Student: The target is a bacterial transporter.

Target sequence: MPAPTFHPRDPLHGITLATIVQHLADRHGWAEMARRIPVRCFMFDPTVTSSLKFLRKTPWARQKVENWFILELPERPPEPRPDPPMPGEDRQPDGV

Starting minibinder sequence: SRRLRRRLRRLIRFYIRIILEGEEAEEWAEEHGDRELERDLYELMHKASAVEEVLVYLEDNPRRLTERRLDRAERKLERAERELRRLRRRAGQ

Structure prediction before any mutation:
Amino acid sequence: MPAPTFHPRDPLHGITLATIVQHLADRHGWAEMARRIPVRCFMFDPTVTSSLKFLRKTPWARQKVENWFILELPERPPEPRPDPPMPGEDRQPDGV
Amino acid sequence: SRRLRRRLRRLIRFYIRIILEGEEAEEWAEEHGDRELERDLYELMHKASAVEEVLVYLEDNPRRLTERRLDRAERKLERAERELRRLRRRAGQ
């Protein structure tokens, strides 16, 4: 039986939410984070701690932060990755 | 076009107002133990965030900007804003 691979299917395995937020803030600055993901904790007196408080209770915002971080991971193979597709013009967000 | 980009920026500001008011109302609901209101506001903000994702994409890709895309986003934001007003009335606001 071949041994299972040790890399997880989750590219964020072993990476805390705090590490992700710190990395994005260091790399881009809080103003760019607020532009891309407009939530109060990134707009007013942003800190990693206040961001974690909000992101832990707000899975949709957490997912956006995590997806952004994943797209910037440099350890991936050099194959071109498609850009995220433009959300469809007739995309149906539930109930909006 | 300059007009479309100006309209895009206005829609982004509209979304931001919705999120800031939604977060305020969600905090109120949490403090007052109204879990149904809290859940409804979470779902509202989640749905609105999909519209914001399109708007940010268009800000970064202005060649993709069209009236039709802005019309669709605006209709979705107007629905979200109406629902936000309805939910805030339950909170007495």

Tutor: All structures and binding effects here are model predictions, so experiments might show something different.

Student: What does I19V do in the binder's first helix?

Tutor: It ranks far lower than the starting design. I19 only grazes the target's P38, V39 and W60, yet with valine there is no reliable prediction of the complex. Valine is one carbon smaller, so isoleucine's extra reach may matter more than its light contacts suggest.

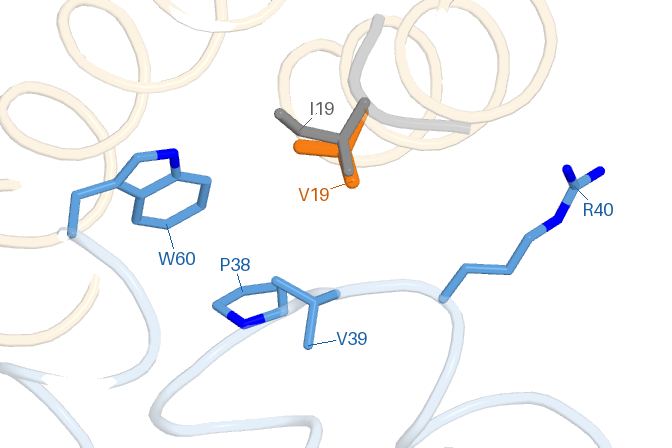
I19V is shown with the old side chain in gray, the new one in orange, and target residues P38, V39, R40 and W60 in blue. These views use one predicted model apiece and draw its polar contacts as dashes; the discussion ignores those that don't recur across predictions.

Student: What about E23W, one turn along?

Tutor: The predicted effect is strongly negative. E23 hydrogen-bonds to the backbone of target R40 and rests against both R40 and F54. The variant has no dependable placement, perhaps because tryptophan is much bulkier and cannot accept a hydrogen bond as glutamate does.

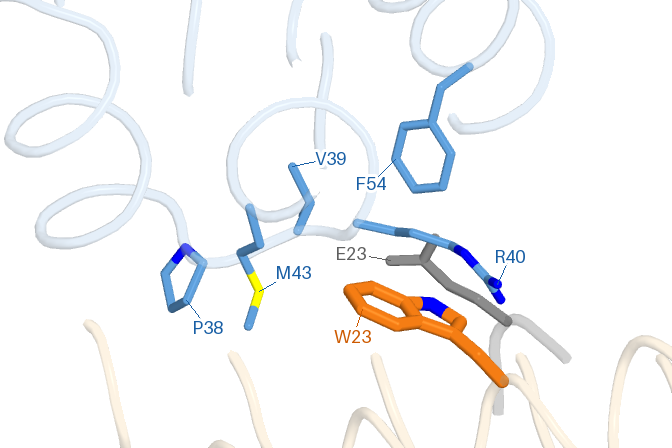
E23W is shown with target residues P38, V39, R40, M43 and F54.

Student: And M45T, in the second helix?

Tutor: It is expected to hurt a great deal. M45 lies against the target's W60, and with threonine the binding arrangement becomes uncertain. A long, flexible methionine can mold itself to an aromatic ring, which a short, polar threonine probably cannot.

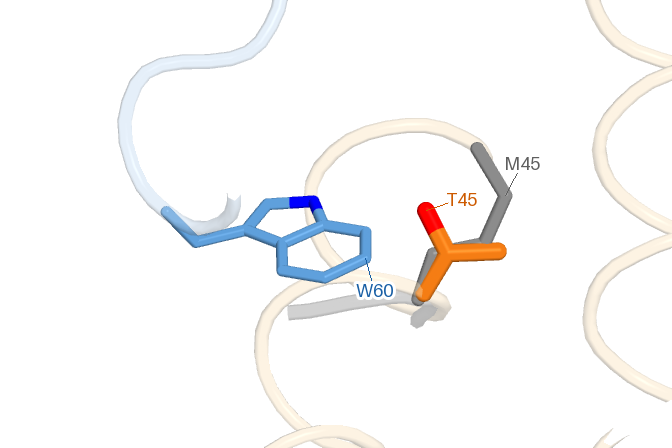
M45T is shown with target W60, the variant overlaid on the earlier design's pose.

Student: How does E27A fare in the first helix?

Tutor: It ranks lower. E27 forms a salt bridge with target R40, whereas alanine makes no lasting contact. Losing that charge pair is the likely cost.

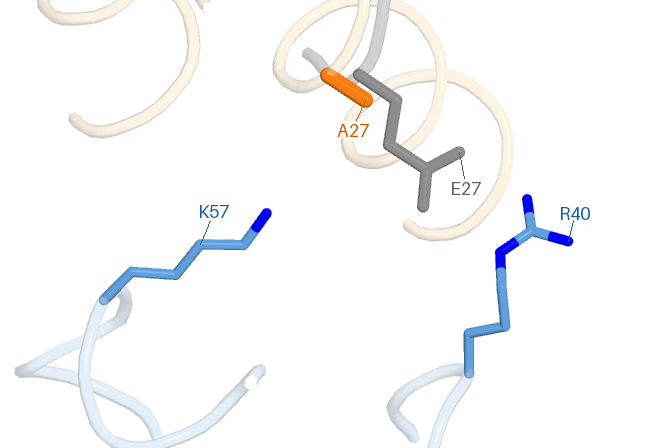
E27A is shown with target residues R40 and K57.

Student: What happens with I16H, earlier in that helix?

Tutor: This replacement is predicted to be very harmful. I16 nestles against the target's P38 and M43, and the histidine variant cannot be placed with confidence. Those nonpolar neighbors presumably suit a hydrocarbon side chain better than a polar ring.

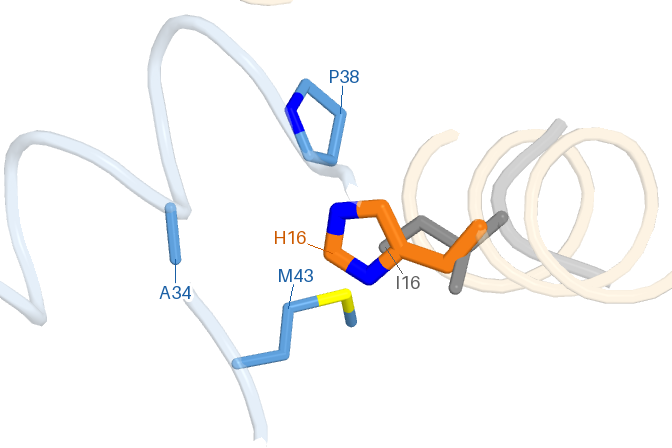
I16H is shown with target residues A34, P38 and M43.

Student: Back at binder position 27, what does E27Y do?

Tutor: It ranks far lower, so the starting design is still the current lead. Tyrosine lacks the charge for the salt bridge to target R40, and no trustworthy complex emerges. Alanine loses the same charge at less cost, which suggests that the ring's bulk adds a problem of its own.

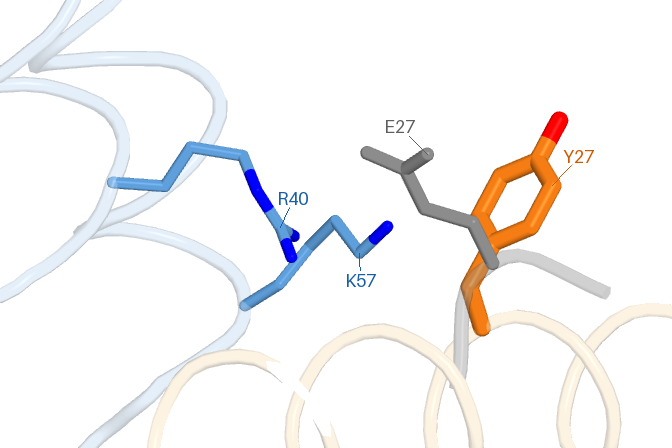
E27Y is shown with target residues R40 and K57.

Student: How about A50N, in the second helix?

Tutor: The predicted effect is strongly positive, and this variant becomes the current lead. Alanine touches target P93, while asparagine instead hydrogen-bonds to target K64, a natural partner for its amide oxygen.

Elsewhere, the binder's Y15 and Y42 gain hydrogen bonds to the backbones of target P38 and W60, respectively, and binder I19 settles against W60. Target K64 gives up a backbone hydrogen bond with binder S49 and a salt bridge with binder E52. The benefit may come from this wider adjustment as well as the new bond.

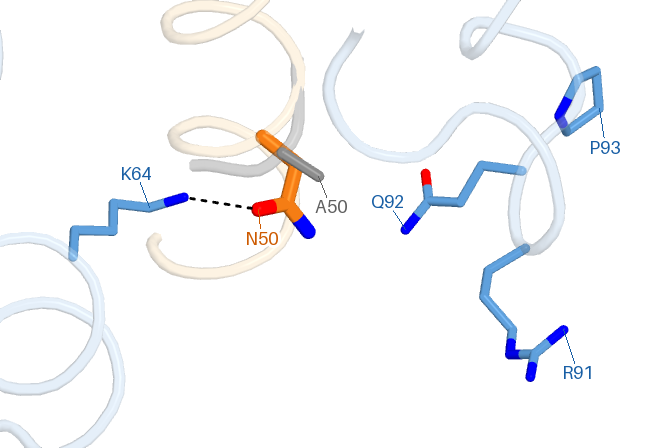
A50N is shown with target residues K64, R91, Q92 and P93.

Student: With N50 in the binder, what does nearby E53M do?

Tutor: It is expected to hurt badly. E53 makes a salt bridge with target K64. Methionine still touches that lysine but offers no opposite charge, so contact alone seems a poor substitute.

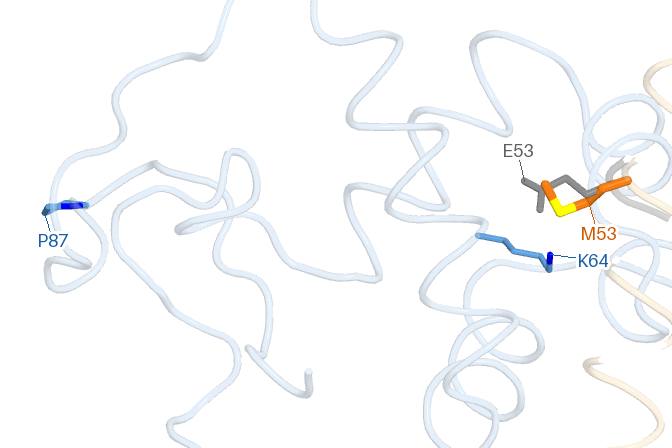
E53M is shown with target residues K64 and P87.

Student: And L20R, in the first helix?

Tutor: That ranks far below the current lead. L20 sits against the target's R40 and F44, and the arginine variant has no convincing docked position. It likely spoils a nonpolar contact while bringing two positive charges together.

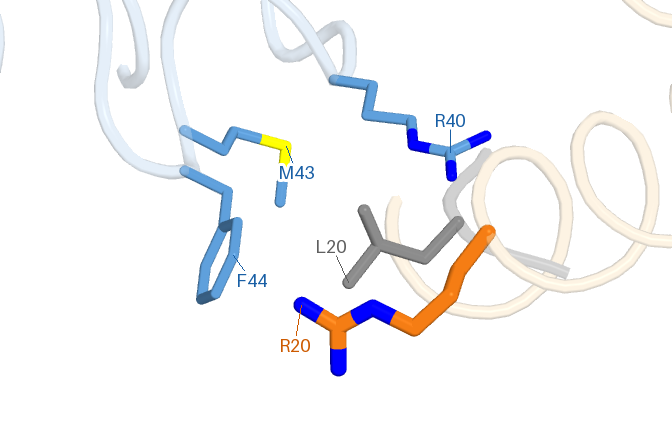
L20R is shown with target residues R40, M43 and F44.

Student: What comes of V56W, in the second helix?

Tutor: It is predicted to be very harmful. V56 fits against R36 in a target helix, and tryptophan leaves the complex unresolved. There may be room for a compact side chain here but not for a double ring.

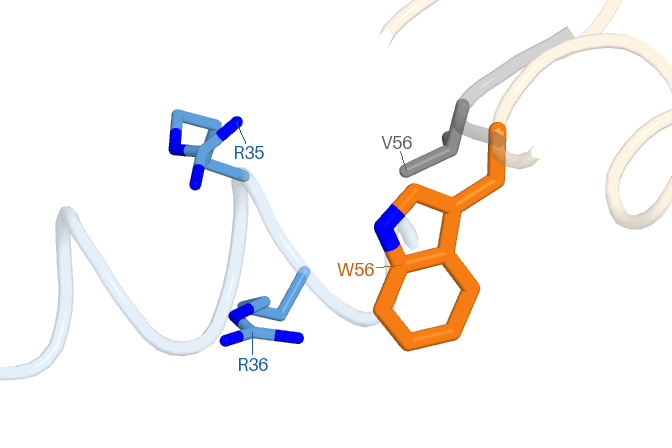
V56W is shown with target residues R35 and R36.

Student: What about R72A, in the third helix?

Tutor: It is predicted to be harmless, ranking about level with the current lead, and is not carried forward. Neither arginine nor alanine holds a consistent target contact in this comparison, which fits the lack of change.

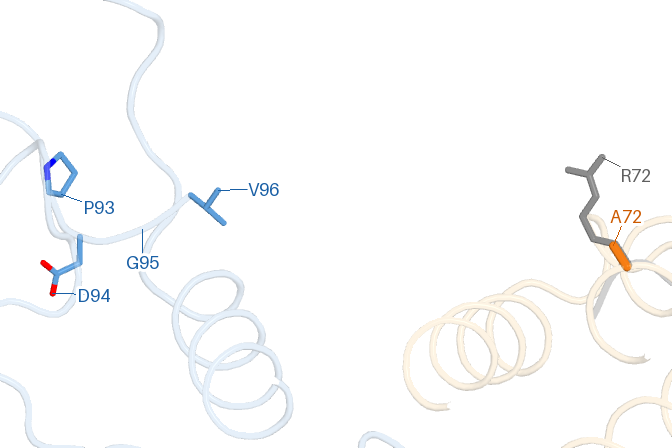
R72A is shown with target residues P93, D94, G95 and V96.

Student: How does the round with E24D go, in the first helix?

Tutor: It ranks higher, making A50N/E24D the current lead. E24 has no stable partner on the target, but aspartate forms a salt bridge with target R40. Binder L20 also gains a backbone hydrogen bond to that arginine. Since the charge is unchanged, the likely explanation is geometry: a side chain one carbon shorter puts the carboxylate where R40 can use it.

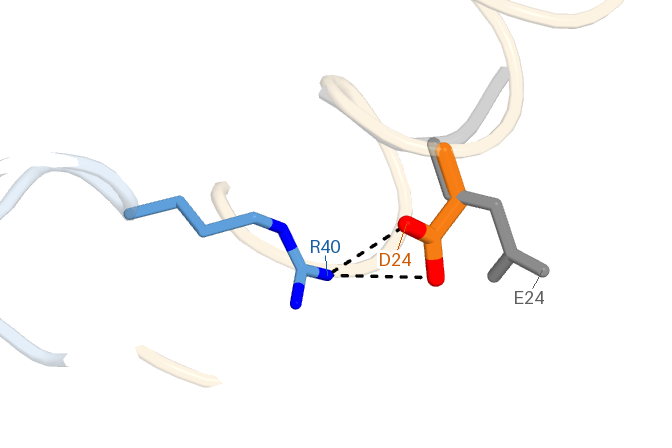
E24D is shown with target residue R40.

Student: What does R63K do, in the loop after the second helix?

Tutor: Its predicted effect is neutral, and the current lead stays. R63 has a salt bridge with target D83, while lysine keeps no regular contact despite its similar charge. That bridge appears dispensable, possibly because binder R64 also pairs with D83.

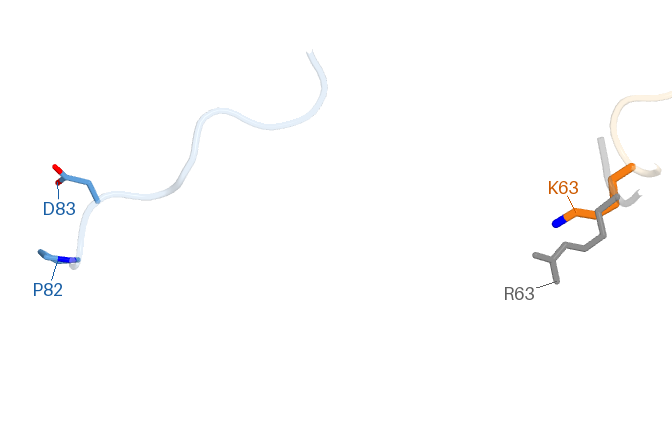
R63K is shown with target residues P82 and D83.

Student: And R69V, in the third helix?

Tutor: It ranks about the same and is not kept. R69 only brushes target M86, and valine has no persistent contact. The binder shifts on the target, but the arginine seems to contribute little.

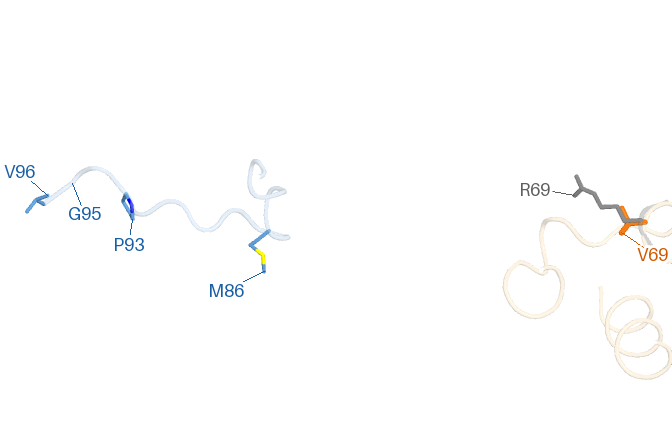
R69V is shown with target residues M86, P93, G95 and V96.

Student: What is the effect of E52H, in the second helix?

Tutor: It is predicted to be harmless but no improvement, so E52 stays. Both side chains lean on target P38. Binder L20 gains contact with target M43, and binder E26 gains a salt bridge with target K57. Binder Y42 picks up a hydrogen bond to the K57 backbone but loses its contacts with target P59 and W60, including the hydrogen bond. These gains and losses may roughly cancel.

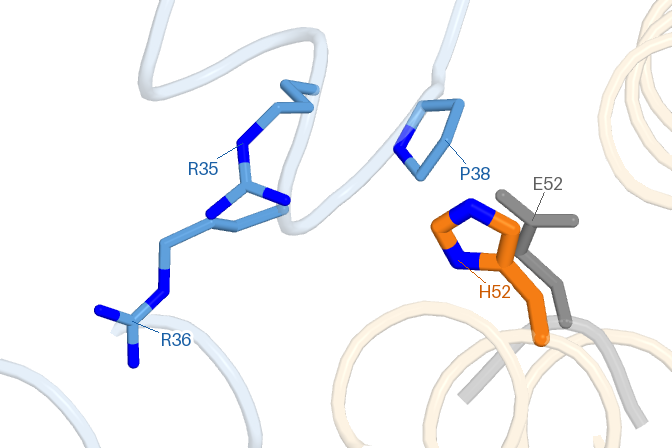
E52H is shown with target residues R35, R36 and P38.

Student: Returning to binder position 24, what about D24A?

Tutor: The predicted effect is negative. Alanine only skims target R40, so the aspartate's salt bridge disappears, as does binder L20's backbone hydrogen bond. The binder shifts, and its E23 and E27 form salt bridges with R40, apparently without making up the loss. Aspartate thus outranks both glutamate and alanine here.

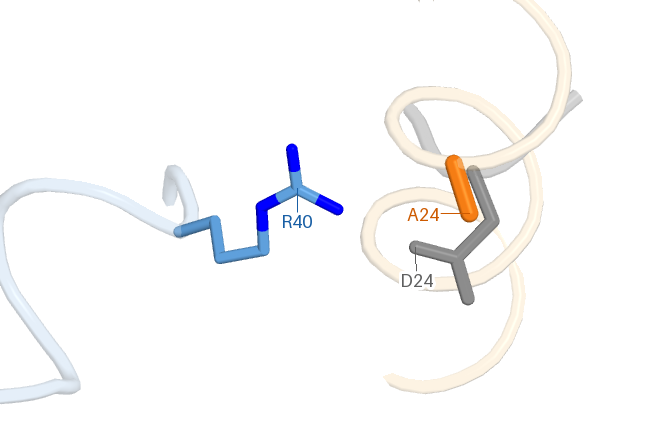
D24A is shown with target residue R40.

Student: How does V54F fare, in the second helix?

Tutor: It is expected to hurt severely. V54 tucks against the target's P87 and E89, and with phenylalanine no binding arrangement is clearly supported. The larger ring may keep that target loop from lying along the helix.

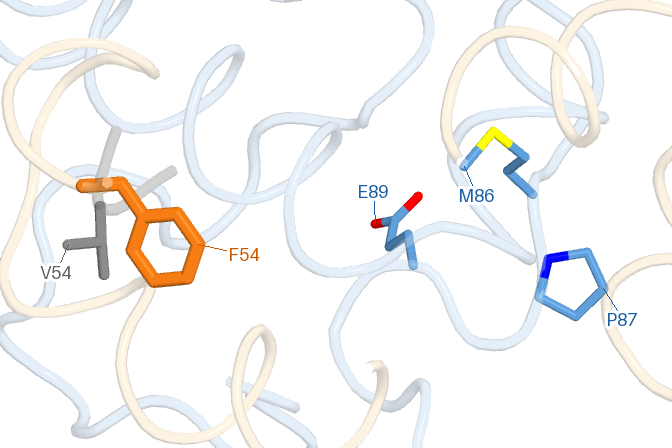
V54F is shown with target residues M86, P87 and E89.

Student: Which design ranks highest overall?

Tutor: The one carrying A50N/E24D. It ranks far higher than the start, and its interface is predicted with confidence.

Final sequence: SRRLRRRLRRLIRFYIRIILEGEDAEEWAEEHGDRELERDLYELMHKASNVEEVLVYLEDNPRRLTERRLDRAERKLERAERELRRLRRRAGQ

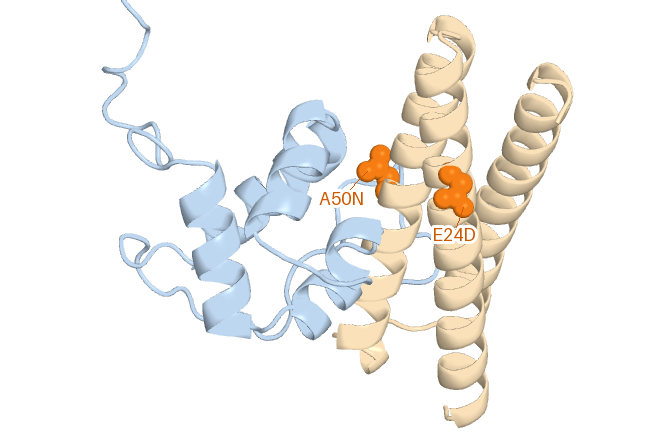
The whole final complex is shown with the target in pale blue, the binder in pale orange, and the side chains changed by A50N/E24D as orange spheres.

Student: So what does this target want from a binder?

Tutor: The predictions favor well-placed polar partners for the target's R40 and K64. Around R40, that means aspartate at binder position 24 and glutamate at 23. Glutamate is also preferred at 27 in the starting design, although its salt bridge is absent from the final one. For K64, it means asparagine at binder position 50 and glutamate at 53.

They also favor nonpolar side chains of the right size: binder I16 and L20 against target M43 and F44, binder I19 and M45 against target W60, and compact valines at binder positions 54 and 56. The binder's Y15, Y42 and Y57 add hydrogen bonds to the target backbone, though no replacement tests them. Binder positions 52, 63, 69 and 72 each tolerate the one replacement tried.

In the binder, the predictions argue against large aromatic rings at 23, 27, 54 and 56, polar or charged groups at 16 and 20, shorter side chains at 19 and 45, and losing the negative charge at 24, 27 or 53.